The starting design was a nanobody directed against an Hpt domain protein from Kineococcus radiotolerans. All structures and binding effects described here are computational estimates, and only experiments could confirm them.

Target sequence: MRALTADLWEQLRPLVRARLEQLDEWVATGQQLDGRAEAVRTAHNLSGSLGSYGRHEGSLAARALEHALLADESPGLVVDLVAALHRAVDA

Starting nanobody: QVQLVESGGGLVQAGDSLRLSCAASGRTSSILISGWFRQAPGKERERVASILGGSDFRDYADSVKGRFTISRDNAKRTLYLQMNTLKPEDTAVYYCAAVLSDHGFYWGQGTQVTVSS

Backbone model:
């Protein structure tokens, strides 16, 4: 992990958290079909941005979440992956 | 607690193949996603390949597509990376990683792969 990358991550963490809260809100609706495409875009963007800032734990979980949403994997897996994202971001 | 232990690294020639293994020991929490990362000296750690728990979805970095294959043996609790047509630029420490159902992220200690020309 590079020191400069870690400094940038701390500045961006609140913005990433806001995106995760949007995912939380969608999950709380019961993962309604309305909003699923937006959830996919959010997961995609998180995967790229977390990877760019060296947050590999989060990037891996976000990539898995993107796939889970596109492949219509179980709602329980989606919940678990969102929880893993929160843990990775709060670390 | 879960421990991930990599093995199978070594020194090989360009064009050779190598198979990495990652054994999971400890608690039996389900694996949500697992994968391989690598880090060459002076470079950032990068994702090489990942596999979603309970499905056939496998994802690869562009630099290794067609040459590397990730796989899983659930009975042995082991993740594999088959590395074919190795190139000097594949030289790195390779790390196994997993996200488990407790939502924790776990890393192995790494195994060195060195590819000489």
């Amino acid at each position: 992990m590079r020191a400069l990358t870690a400094d940038l991550w701390e500045q961006l963490r609140p913005l990433v958290r806001a995106r995760l809260e949007q995912l939380d809100e969608w999950v709380a609706t019961g993962q309604q079909l309305d909003g699923r495409a937006e959830a996919v875009r959010t997961a995609h963007n998180l995967s790229g941005s977390l990877g760019s800032y060296g947050r590999h734990e989060g990037s891996l979980a976000a990539r898995a979440l993107e796939h889970a949403l596109l492949a219509d994997e179980s709602p329980g897996l989606v919940v678990d992956l969102v929880a893993a994202l929160h843990r990775a971001v709060d670390a | 607690q879960v421990q991930l232990v990599e093995s199978g690294g070594g020194l090989v020639q360009a064009g050779d193949s190598l198979r990495l293994s990652c054994a999971a020991s400890g608690r039996t929490s389900s694996i949500l996603i697992s994968g391989w990362f690598r880090q060459a000296p002076g470079k950032e750690r990068e994702r090489v390949a990942s596999i979603l728990g309970g499905s056939d979805f496998r994802d690869y970095a562009d630099s290794v597509k067609g040459r590397f294959t990730i796989s899983r043996d659930n009975a042995k609790r082991t993740l594999y990376l088959q590395m074919n047509t190795l190139k000097p630029e594949d030289t790195a420490v390779y790390y196994c990683a997993a996200v488990l159902s407790d939502h924790g992220f776990y890393w192995g200690q790494g195994t060195q792969v060195t590819v000489s020309s």

Residues are numbered sequentially along each chain, with no antibody numbering scheme. The nanobody lay against a mostly helical surface. From CDR1, Leu32 rested against the target's Asp80 and Leu81, and Ile33 against Leu60 and Ala64. In CDR2, Leu52 touched the target's Ala64, His67 and Leu77, Phe57 leaned on His67, and Asp59 formed a salt bridge with Arg63.

In CDR3, Asp102 made a backbone hydrogen bond to the target's Arg87, His103 hydrogen-bonded to Asp80, and Phe105 covered Glu57 and Leu60. Framework residues Phe37, Arg45 and Trp107 gathered around the target's His56. Each mutant was built on the best design so far and compared with it.

The first mutant, Leu52Ile/Phe57Trp/Asp59Ile, sharply decreased predicted affinity. It altered the CDR2 residues that met the target's Ala64, His67 and Arg63, removing the charge needed for the salt bridge. No reliable pose emerged, and the loss could not be assigned to any one substitution.

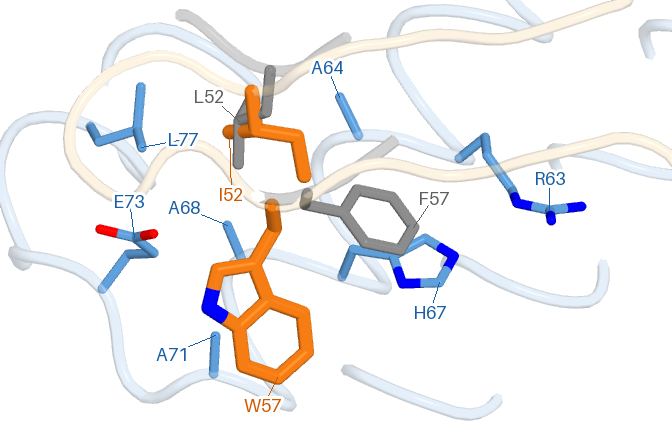
Leu52Ile and Phe57Trp near the target's Ala64, His67 and Leu77, with old side chains in gray, new ones in orange and target residues in blue. The close-ups each come from a single predicted structure, whose polar contacts are dashed; the text follows the consensus of the predictions, so the two can differ.

Phe57Gly/Phe105His underperformed in silico. Glycine left the target's His67 almost uncovered. His105 kept contact with Glu57, reached Ala88 and hydrogen-bonded to the backbone of Ala84, but gave up Leu60, which the binder's Val99 now touched. The new contacts apparently did not repay the loss of the two phenyl rings.

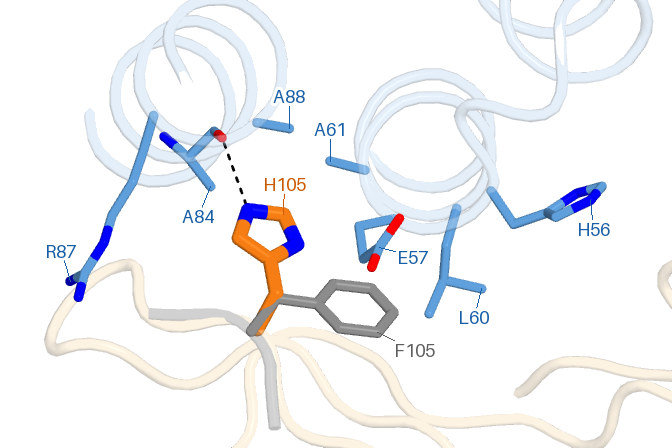
Phe105His near the target's Glu57, Leu60, Ala84 and Ala88.

On its own, Asp59Trp was predicted to be very harmful. A bulky, neutral ring replaced the carboxylate that had paired with the target's Arg63, and the complex could no longer be modelled with confidence. Either lost charge or added bulk could have been responsible.

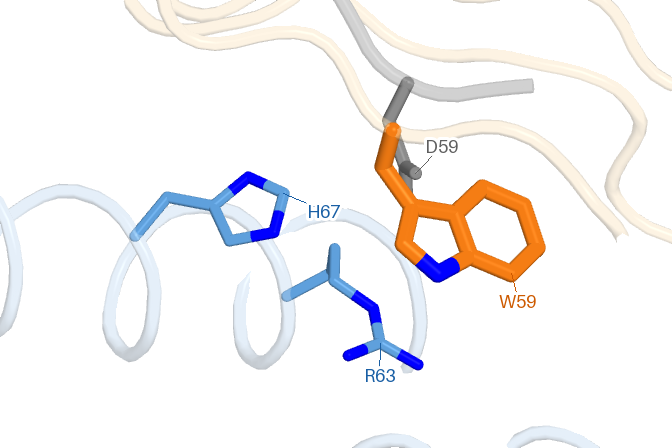
Asp59Trp beside the target's Arg63 and His67.

For Phe57Ile/Phe105Asp, the predicted effect was strongly negative, and the binder's placement became uncertain. The aromatic rings against the target's His67 and Leu60 were both gone. Aspartate also put a negative charge at a position that had faced Glu57, a likely source of repulsion.

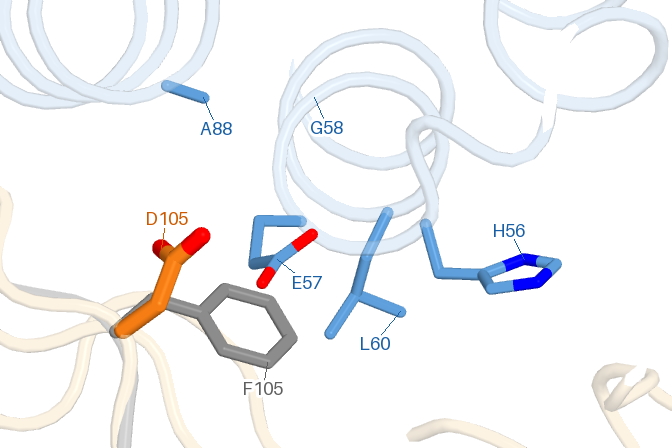
Phe105Asp laid onto the earlier design's pose, near the target's His56, Glu57 and Leu60.

Predicted affinity fell steeply with Leu32Val/Leu52Asp, which yielded no dependable pose. Valine has less reach than the leucine that had touched the target's Asp80 and Leu81. Aspartate, which is costly to strip of water, seemed a poor match for the nonpolar Ala64 and Leu77.

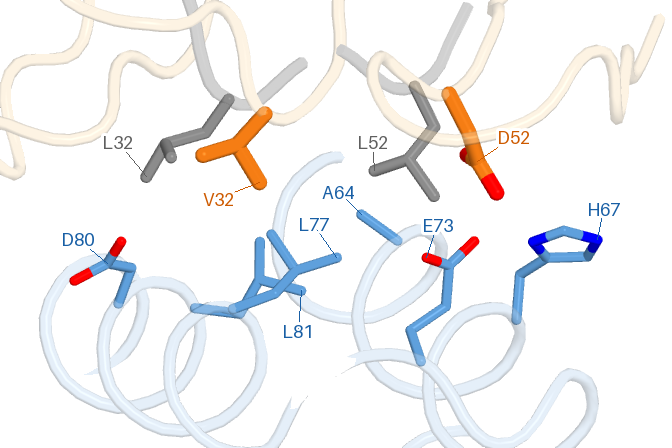
Leu52Asp and Leu32Val near the target's Ala64, Leu77, Asp80 and Leu81.

Phe105Asp alone decreased predicted affinity and left the pose unresolved. This isolated the cost of replacing the ring over the target's Glu57 and Leu60 with an acid. The drop was smaller than with Phe57Ile/Phe105Asp, suggesting that the isoleucine had added harm of its own.

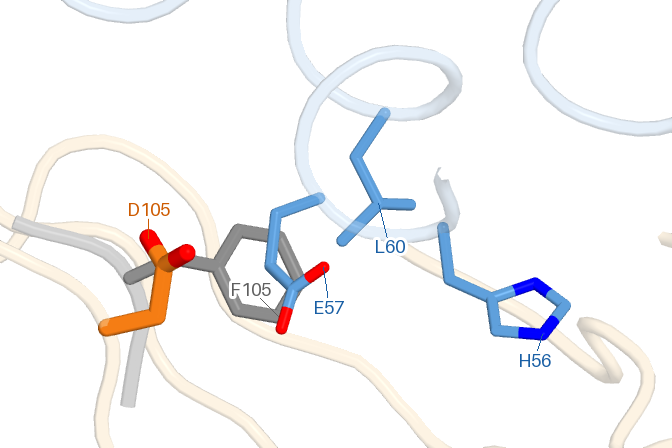
Phe105Asp beside the target's His56, Glu57 and Leu60.

Asp59Met underperformed badly in silico, with no credible binding arrangement. Methionine is slimmer and more flexible than tryptophan, yet it too was poorly tolerated. That pointed to the lost salt bridge with the target's Arg63 as the likelier cause in both mutants.

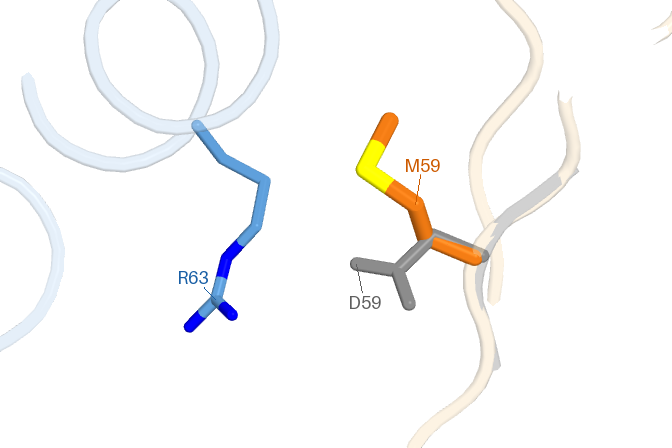
Asp59Met beside the target's Arg63.

Ser55Val, in CDR2, increased predicted affinity. Serine had only grazed the target's His67 and Glu73, whereas valine settled against Glu73, plausibly using its methyl groups to cover the nonpolar part of that side chain. The binder's Ile33 also gained contact with Ala61 and Leu81, although Asp102 lost its backbone hydrogen bond to Arg87. This mutant became the best design so far.

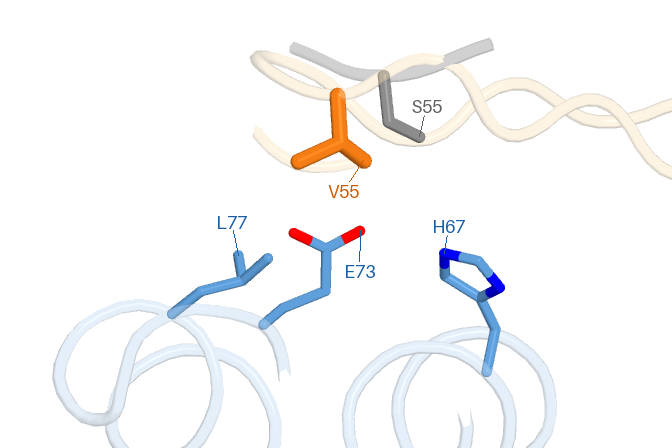
Ser55Val near the target's His67, Glu73 and Leu77.

Leu52Arg/Phe57Leu/Phe105Leu was predicted to be highly harmful, and its pose could not be established. Arginine brought a long, charged chain to the position facing the target's Ala64 and Leu77. The new leucines stayed hydrophobic but lacked the flat rings that had met His67 and Leu60. Any of these changes might have mattered.

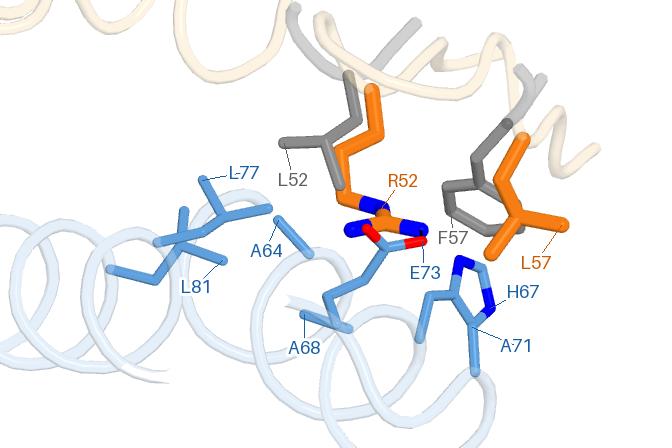
Leu52Arg and Phe57Leu near the target's Ala64, His67 and Leu77.

With Leu32Asp/Leu52Asn/Phe57Asp, predicted affinity decreased greatly. Hydrophobic side chains that had touched the target's Leu81, Leu77 and His67 all became small and polar, and Asp32 risked repulsion from Asp80. Without a trustworthy pose, these explanations remained inferences from the earlier contacts.

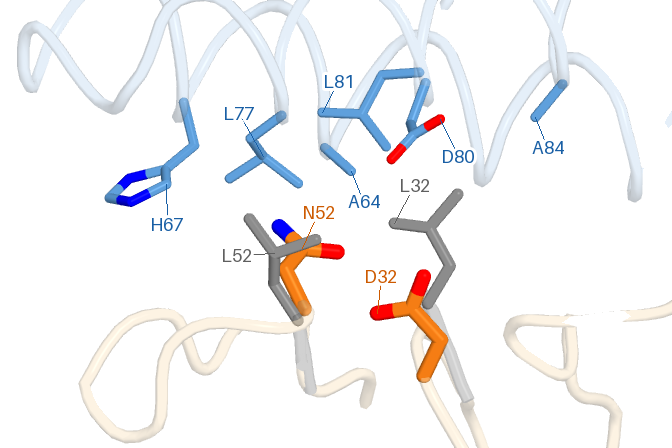
Leu32Asp and Leu52Asn laid onto the earlier design's pose, near the target's Ala64, Leu77, Asp80 and Leu81.

Phe57Leu/Phe105Asp had a large negative predicted effect and produced no convincing complex. Like the earlier pairing with isoleucine, it combined an aliphatic residue in place of the ring on the target's His67 with an acid in place of the ring on Glu57 and Leu60. Having Val55 present did not rescue that kind of combination.

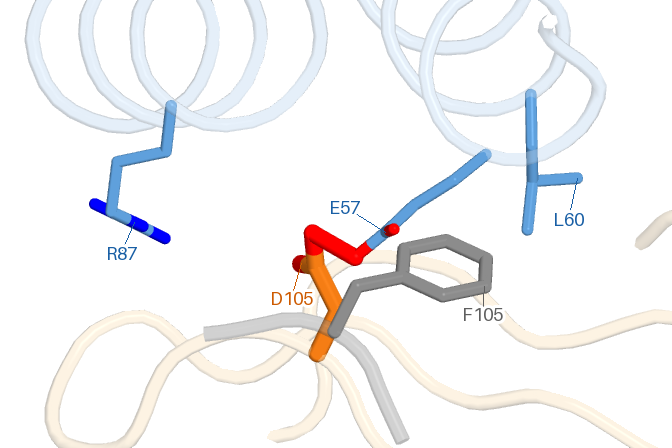
Phe105Asp near the target's Glu57, Leu60 and Arg87.

Ile33Glu/Leu52Tyr lowered predicted affinity. The pose shifted, with Glu33 hydrogen-bonding to the target's His67 but leaving Ala61 and Leu81. Tyr52 hydrogen-bonded to Glu73 and touched His67 and Ala68, abandoning Ala64 and Leu77. The binder's Phe57 and Val99 gained contacts, while Leu32, Phe37 and Val55 lost some. The new hydrogen bonds seemed a poor trade for the original nonpolar fit.

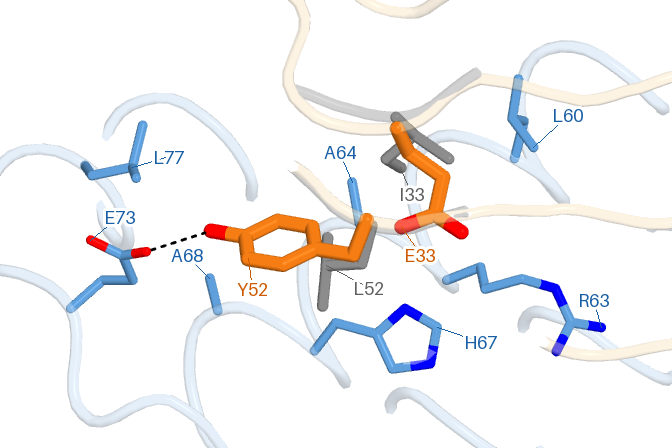
Ile33Glu and Leu52Tyr, with the old binder laid onto the new pose, near the target's Leu60, Ala64, His67 and Glu73.

Asp59Tyr/His103Ala/Gly104Ile fell far short of the best design so far in silico, and no pose could be trusted. It removed the salt bridge to the target's Arg63 and His103's hydrogen bond to Asp80, and added bulk where glycine had brushed Arg87. Given the earlier single substitutions, losing Asp59 may have been enough.

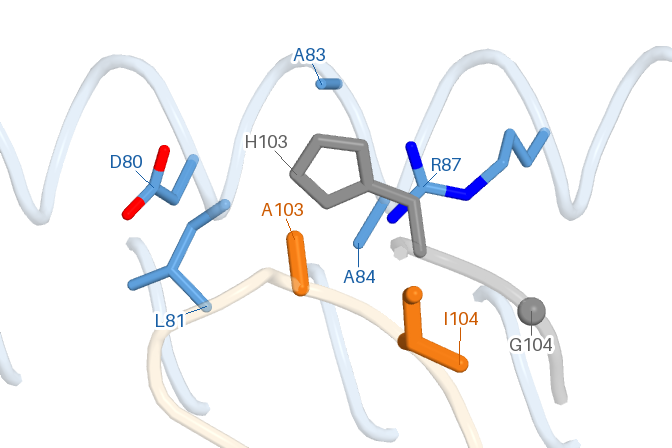
His103Ala and Gly104Ile near the target's Asp80, Ala83, Ala84 and Arg87.

The CDR3 mutant Val99Leu/Ser101Arg was predicted to be helpful. Val99 had only skimmed the target's Leu60 and Ala84, while the longer leucine reached Glu57. Ser101 had lacked a stable partner, but arginine formed a salt bridge with Asp80 and a backbone hydrogen bond to Arg87. The binder's Ile33 lost contact with Ala61 and Leu81, and His103 no longer engaged Asp80. The new charge pair was a plausible source of the gain, though it was not tested separately. Both substitutions were carried forward.

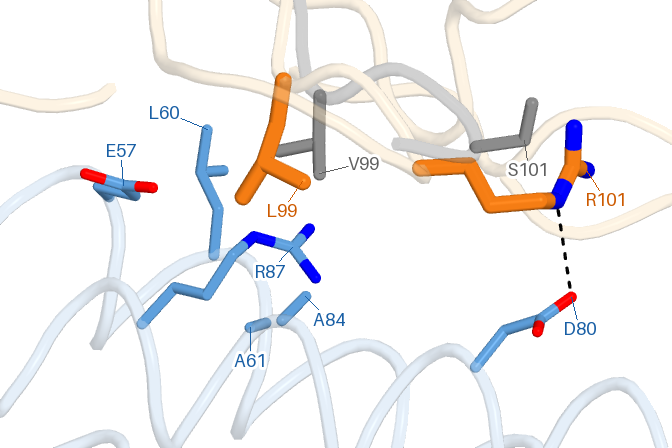
Val99Leu and Ser101Arg near the target's Glu57, Asp80 and Arg87.

Val55Met/His103Tyr caused a large decrease in predicted affinity. Methionine kept contact with the target's Glu73 and extended to Leu77, while the binder's Leu52 lost Leu77 and its Arg47 lost Leu60. Tyr103, like the histidine, scarcely reached Arg87. Methionine may have crowded Leu52, but the contacts did not fully explain so large a drop.

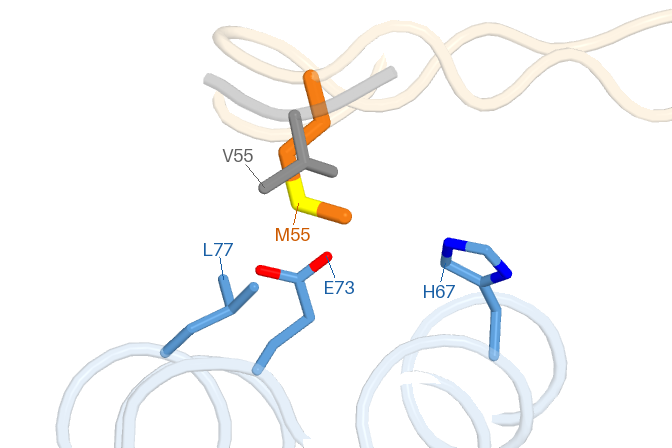
Val55Met near the target's His67, Glu73 and Leu77.

Leu52Thr/Asp102Thr was predicted to be harmless, with no clear gain. In a shifted pose, Thr52 touched the target's His67 instead of Ala64 and Leu77, and Thr102 lost aspartate's faint contact with Arg87. The binder's Leu32 picked up Leu77, perhaps compensating, while Val55 lost Glu73 and Leu99 moved from Glu57 to Ala61. Neither substitution was kept.

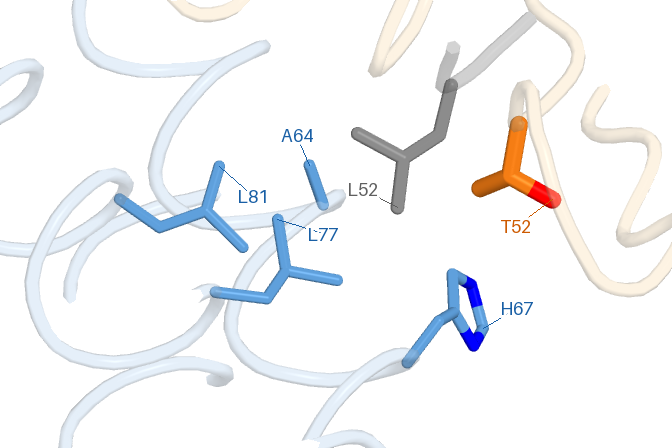
Leu52Thr near the target's Ala64, His67 and Leu77.

The predicted effect of Ile33Leu/Asp102Gln was strongly negative. Leu33 touched the target's Leu60 and Ala64 just as isoleucine had, and position 102 remained on the fringe of Arg87. The contacts offered no explanation, a reminder that conservative-looking substitutions can still be costly.

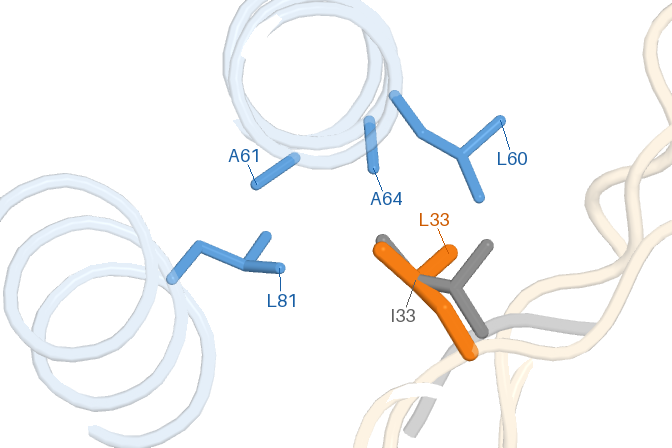
Ile33Leu near the target's Leu60, Ala61, Ala64 and Leu81.

Phe57Tyr/Leu99Asp/His103Ser outperformed the best design so far in silico. Tyrosine kept an aromatic ring on the target's His67 and exchanged contact with Arg63 for Ala64. Asp99 left Glu57 and formed a salt bridge with Arg87, while Ser103 gave up only a marginal contact. The binder's Ile33 regained Ala61 and Leu81, although Arg45 and Leu100 lost backbone hydrogen bonds to His56 and Arg87, respectively. Better charge pairing may have helped, but the substitutions were not separated, and all were retained.

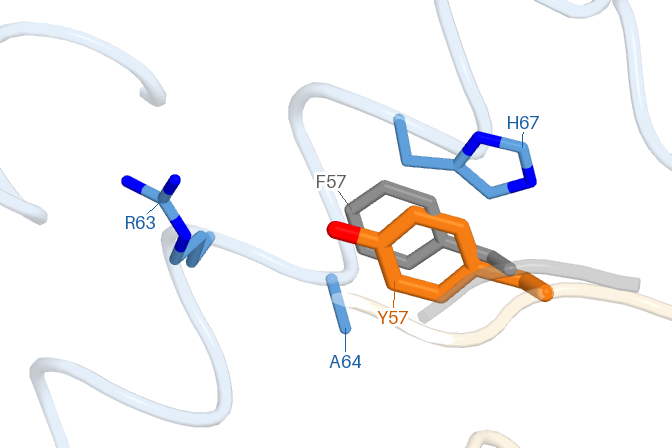
Phe57Tyr near the target's Arg63, Ala64 and His67.

That mutant was the best design overall. It differed from the start by Ser55Val/Phe57Tyr/Val99Asp/Ser101Arg/His103Ser, with much higher predicted affinity and a confidently modelled interface.

Final nanobody: QVQLVESGGGLVQAGDSLRLSCAASGRTSSILISGWFRQAPGKERERVASILGGVDYRDYADSVKGRFTISRDNAKRTLYLQMNTLKPEDTAVYYCAADLRDSGFYWGQGTQVTVSS

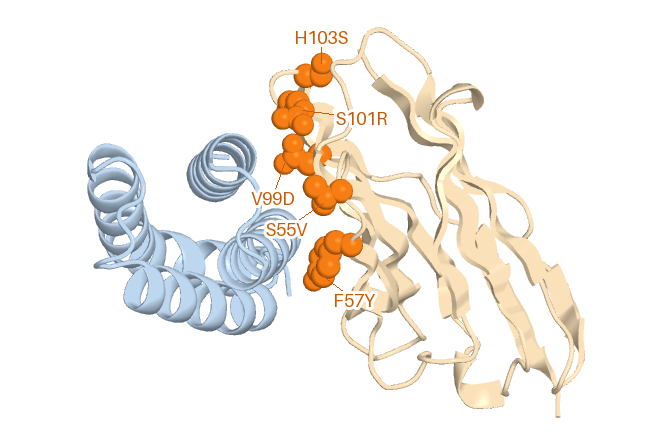
The whole final complex, with the target in pale blue, the binder in pale orange and side chains that differ from the start as orange spheres.

Taken together, the predictions favored a hydrophobic center bordered by matched charges. The binder's Leu32, Ile33 and Leu52 covered the target's Leu60, Ala61, Ala64, Leu77 and Leu81, with compact Val55 alongside at Glu73 and Leu77. Phenylalanine or tyrosine at binder position 57 suited His67, Phe105 suited Leu60 and Glu57, and the framework's Phe37, Arg45 and Trp107 stayed against His56.

Among the charges, the clearest preference was for the binder's Asp59 opposite the target's Arg63, since every mutant lacking it fared far worse in silico. Arg101 opposite Asp80 and Asp99 opposite Arg87 were also favored, though each arrived with other substitutions. The binder's Arg47 remained close to Arg63, a possible repulsion that went untested.

The predictions argued against an acid at binder position 105 and, less directly, against losing the ring at 57 or placing charges at 32, 33 or 52. They favored preserving the nonpolar fit while giving lightly engaged positions a side chain that complements the nearby target surface.